# Minibinder changes against a Eubacteriales DNA-binding response regulator

The target is a DNA-binding response regulator from Eubacteriales, possibly a single domain of it.

Target sequence: MRSIVVSMQNMLLSEAVARTLAETGEFRVEQVLPGKTSDTFSLCRAMQADILLMEVSRLPAYTLENRLKLIACVRKVMPSCKFVLLCDENVDPELAHRVMIVRQDRLIDAFLYASVTHAYLTAALDAL

Starting binder: NFMGQILSEEKKKKVIDLLEELLKKVEASPIDHPKLAKLIRASIEFIRNYDLTVRQVFHIVMLLQDAVKELAPEVDSDEIFRKLFKTVLSR

All structures and binding outcomes below are computed predictions rather than laboratory measurements.

## The surfaces around the target's Y120 and E89

The first step, L39→V + A42→F in the binder's second helix, comes out far behind the starting design in the prediction. L39 rests against the target's Y120, A123 and A124, and the shorter valine no longer reaches A124. Where A42 hardly met the target, phenylalanine presses against target A119 and Y120. The binder shifts, and its K35 leaves target D126 and A127 for E26. A bulky ring may wedge the helices out of position, although the two changes cannot be judged separately.

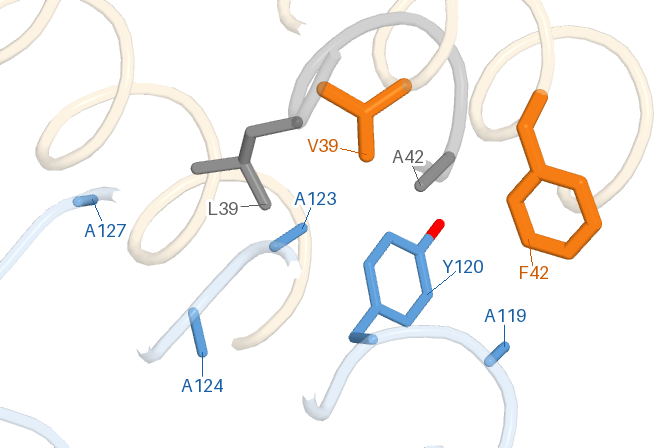
L39→V + A42→F near target A119, Y120, A123 and A124, with old side chains in gray, new ones in orange and target residues in blue. Dashes in these pictures mark polar contacts in a single prediction; a bond that most other predictions lack is treated as absent in the text.

K38→R + R55→Y also underperforms by a large margin in silico. In the second helix, arginine keeps the lysine's salt bridge to target D126 but gives up contact with A123. In the third, R55 lay along target E89 and Y113, whereas tyrosine only grazes E89 and H97. The binder's H59 also loses its hydrogen bond to the backbone of target F111. Either change could be responsible.

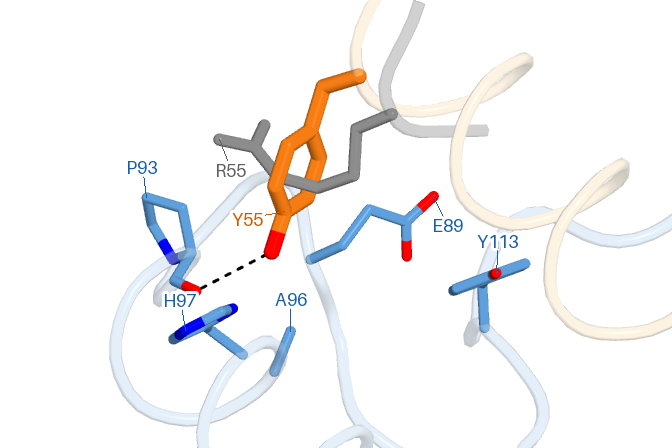
R55→Y beside target E89, H97 and Y113.

L39→P + I60→A is predicted to weaken binding greatly. Of the leucine's target partners, proline retains only A123, while alanine in the third helix still touches target Y120, as I60 did. Both changes remove hydrophobic bulk, and proline lacks the amide hydrogen that sustains a helix. The binder's K35 loses contact with target D126 and A127, consistent with a disturbed second helix.

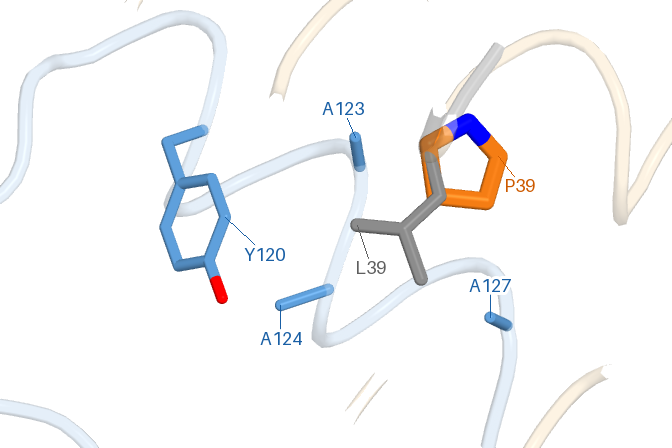
L39→P facing target Y120, A123 and A124.

S43→I, made alone in the second helix, falls far behind in the prediction. Serine only brushes target Y120, and isoleucine makes fuller contact with it. Elsewhere some contacts form, but binder K35 loses target A127 and binder R55 loses target E89 and Y113. The likely reading is that a branched side chain crowds the tyrosine and unsettles the fit. The starting design remains the incumbent.

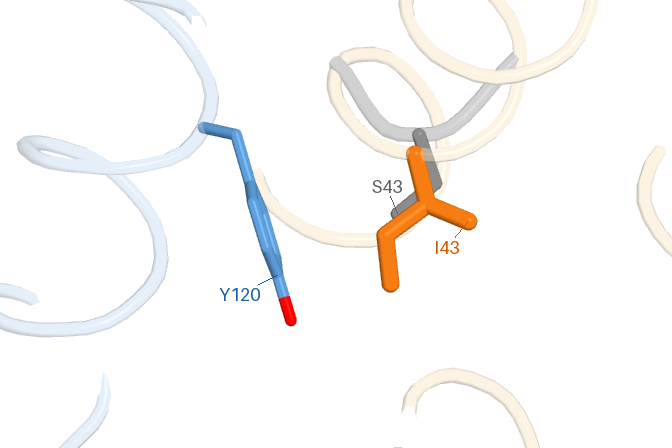
S43→I next to target Y120.

## The ends of the binder's third helix

E70→R outperforms the starting design in silico and becomes the incumbent. The glutamate has no lasting contact with the target. Arginine donates a hydrogen bond to the backbone of target A127 and lies against L128, despite coming near the positively charged K82. Binder H59 and L63 also gain contact with target Y120 and A124, respectively. The benefit could come from the new contacts or from removing an acid near the end of the target chain, which carries D126.

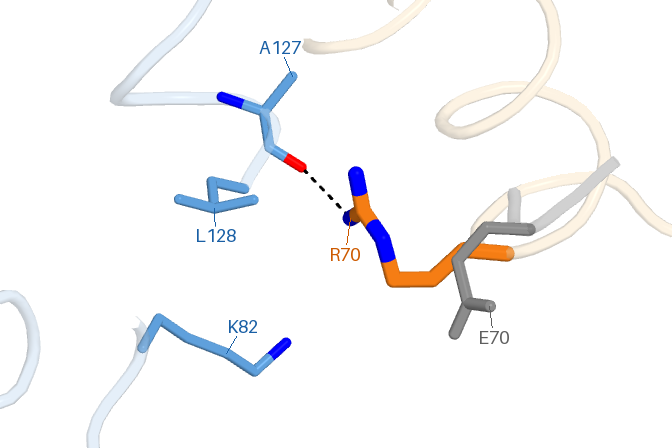
E70→R near target K82, A127 and L128.

R70→L then finishes level with the incumbent in the prediction. Leucine cannot make the hydrogen bond and only skims target K82, A127 and L128, and binder K35 loses its salt bridge to target D126. The tie suggests that the earlier gain owes more to removing glutamate than to arginine's own contacts. R70 is kept.

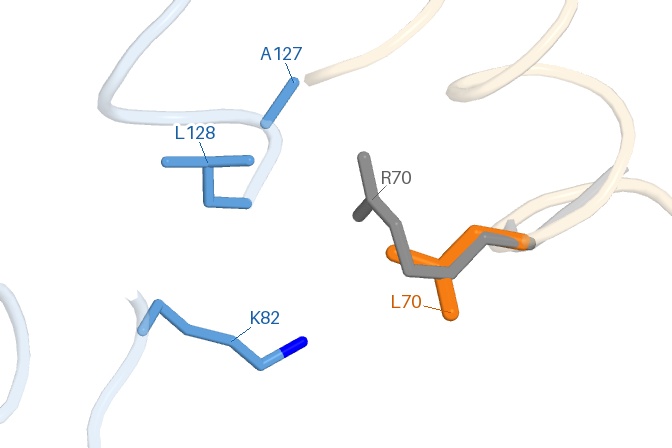
R70→L among target K82, A127 and L128.

At the other end of the helix, R55→K leaves predicted binding about the same. Lysine lies along target E89 and Y113 just as arginine does, offering a similar flexible chain and positive charge. Binder H59 slips away from target Y120 at no evident cost, and R55 stays.

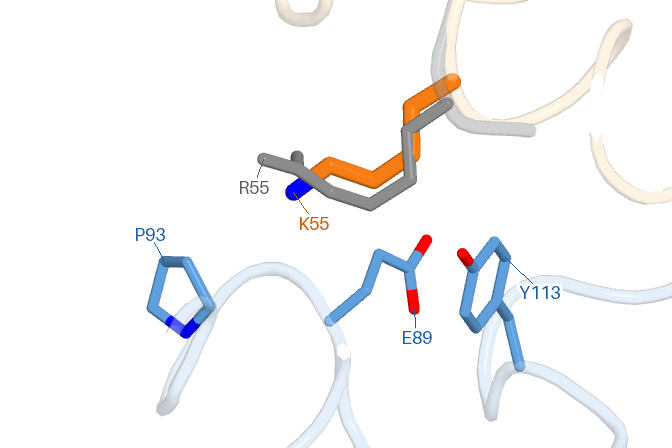
R55→K alongside target E89 and Y113.

## The target's acidic patch and neighboring helix face

K38→R + L63→T is predicted to strengthen binding, and both changes are carried forward. In the incumbent entering this step, K38 touches only target A123. Arginine keeps that contact and forms salt bridges with target E26 and D126, an arrangement suited to its broad guanidinium group. In the third helix, L63 rested on target A124, while the smaller threonine just grazes Y120. The salt bridges are a plausible source of the gain, but neither change is tested alone, and K38→R was also part of the unfavorable pair with R55→Y.

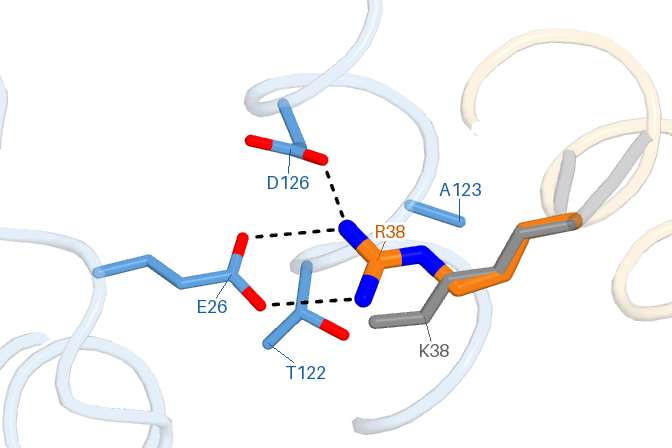
K38→R with target E26, A123 and D126.

I60→Y comes out behind the new incumbent in the prediction and is dropped. Isoleucine contacts target Y120, and tyrosine extends to Y113 and V116 as well. Binder Q56 gains contacts with target E89 and Y113, but binder R55 loses both, and binder H59 loses target L112. The large ring appears to win its extra surface by displacing its neighbors.

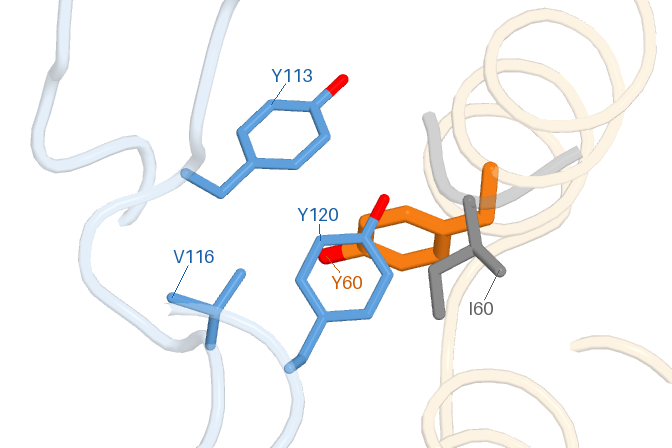
I60→Y against target Y113, V116 and Y120.

With F46→M in the second helix, the design performs much like the incumbent in silico. Methionine covers the same target residues as phenylalanine, namely V116, T117 and Y120, so this patch seems to accept a sizable nonpolar side chain whether or not it is aromatic. Binder Q56 gains a hydrogen bond to target E89 without a clear benefit, and F46 is retained.

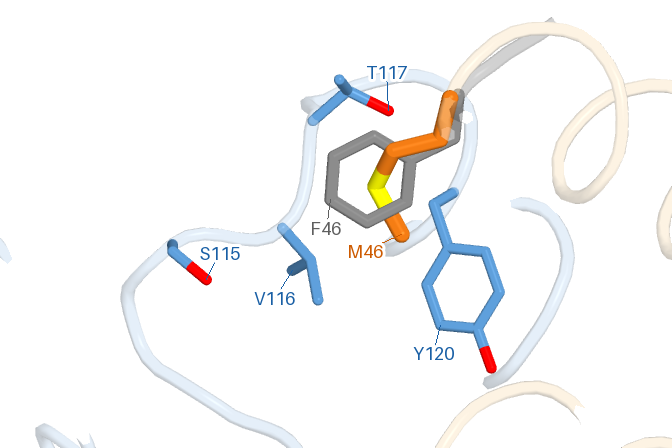
F46→M over target V116, T117 and Y120.

K35→L + R38→W underperforms severely in silico. In the incumbent, K35 forms a salt bridge with target D126 and touches A127, while R38 pairs with target E26 and D126. The variant yields no reliable binding arrangement, so its contacts cannot be read. Replacing both positive charges with hydrophobic groups probably leaves the target's acids without partners, and tryptophan may also be too bulky. Both changes are discarded.

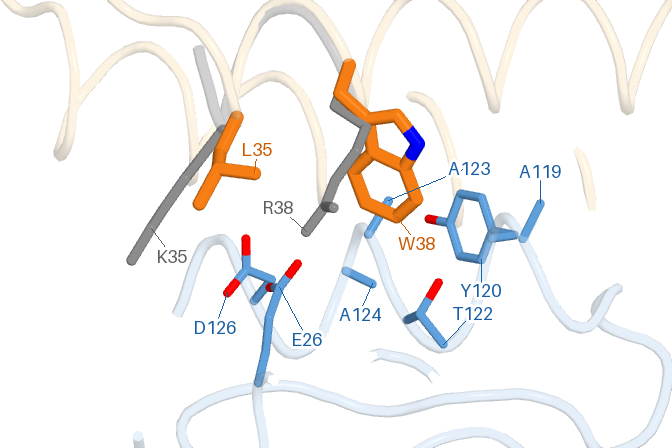
K35→L + R38→W laid onto the incumbent's pose, near target E26, A123 and D126.

## The target's M100–F111 surface and the T117 patch

R55→L + M62→F, both in the third helix, neither strengthens nor weakens predicted binding appreciably. Leucine keeps arginine's contacts with target E89 and Y113, suggesting that position 55 needs an aliphatic chain more than a charge. M62 meets target M100, Q104 and F111, and phenylalanine trades M100 for R103. The incumbent is unchanged.

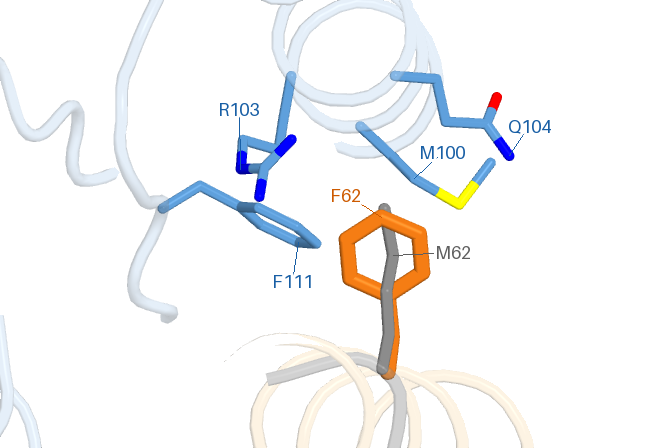
M62→F amid target M100, R103, Q104 and F111.

F46→M + S90→T draws even with the incumbent in the prediction and is not adopted. Methionine again reproduces phenylalanine's contacts with target V116, T117 and Y120. Position 90, in the binder's tail, has no persistent target contact as either serine or threonine. Binder R38 loses its salt bridge to target E26, so that pairing may be dispensable.

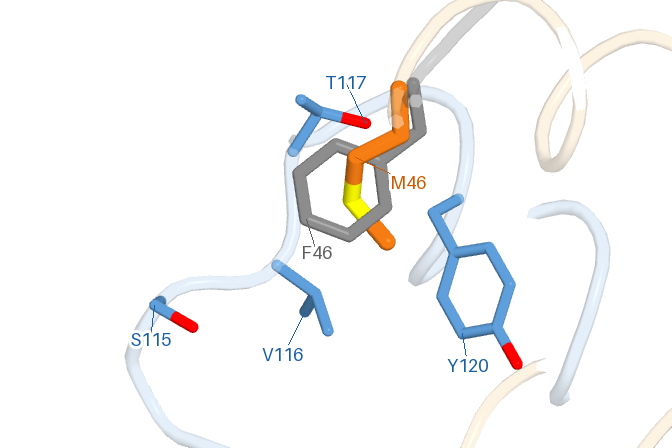
F46→M beside target V116, T117 and Y120.

M62→L makes no clear difference in silico. Leucine fills the methionine's place against target M100, Q104 and F111, as might be expected of a nonpolar residue of similar size. M62 stays.

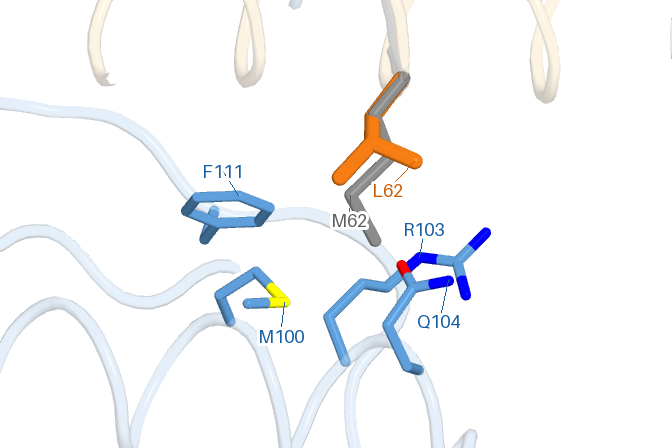
M62→L facing target M100, Q104 and F111.

Predicted binding also holds steady with D66→A, a helical turn farther along. The aspartate forms a salt bridge with target R103, which alanine scarcely reaches. The bridge may contribute little, or alanine's strong preference for helices may offset its loss. D66 is kept.

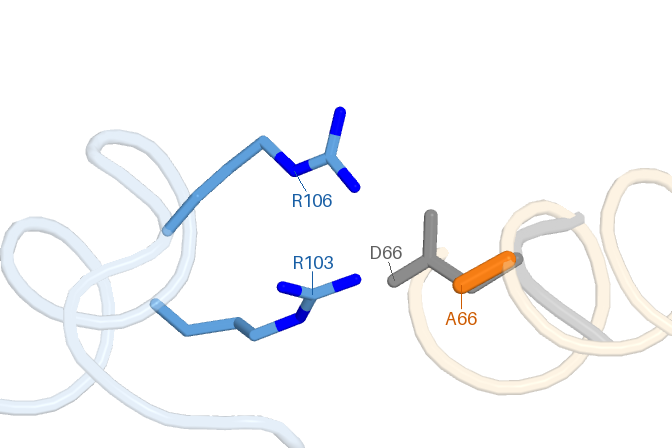
D66→A near target R103 and R106.

M62→L + D66→E comes out neither ahead nor behind in the prediction. Glutamate preserves the salt bridge to target R103, while leucine now loses target Q104 and only brushes M100 and F111. This edge of the interface appears tolerant of looser packing, and neither change is taken up.

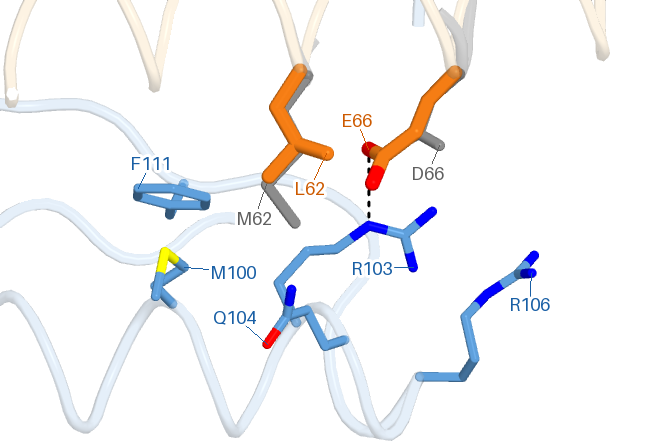
M62→L + D66→E with target M100, R103, Q104 and F111.

## What the target wants from a binder

The best design carries K38→R + L63→T + E70→R. It comes out far ahead of the starting design in the prediction, with a confidently modelled interface.

Final binder: NFMGQILSEEKKKKVIDLLEELLKKVEASPIDHPKLARLIRASIEFIRNYDLTVRQVFHIVMTLQDAVKRLAPEVDSDEIFRKLFKTVLSR

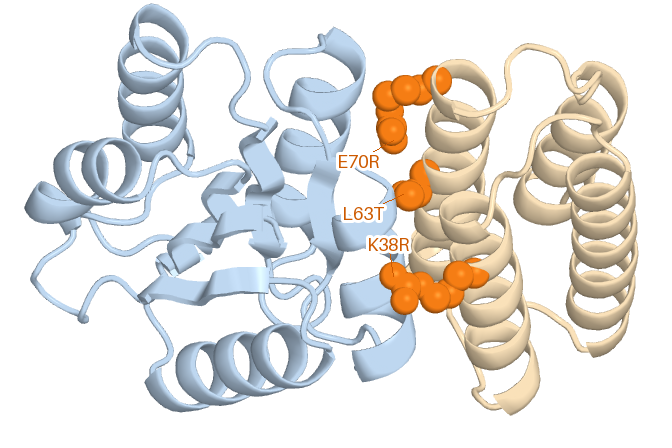
The final complex, with the target in pale blue, the binder in pale orange and the side chains that differ from the start as orange spheres.

The predictions favor a close nonpolar fit around the target's Y120, supplied by binder L39, F46 and I60. Methionine serves equally at position 46, while both pairs that replace L39 fare badly. Small residues appear preferable at binder position 43, and possibly 42. Added bulk near Y120, including tyrosine at position 60, is disfavored even when it creates contacts.

Opposite the target's E26 and D126, the predictions favor positive side chains at binder positions 35 and 38, with R38 accompanied by T63 in the best design. Making both 35 and 38 hydrophobic should be avoided. Binder position 70 does better with arginine or leucine than with glutamate.

Along the third helix, the modelled interface retains hydrogen bonds from binder H59 to the backbone of target F111 and from binder Q56 to target S115. These two residues, like binder Y50 on target T117 and binder F58 on target M100, are never varied, so their requirements are untested. Binder position 55 accepts arginine, lysine or leucine, with tyrosine suspect. Position 62 tolerates methionine, leucine or phenylalanine, and position 66 shows no predicted need for its salt bridge to target R103.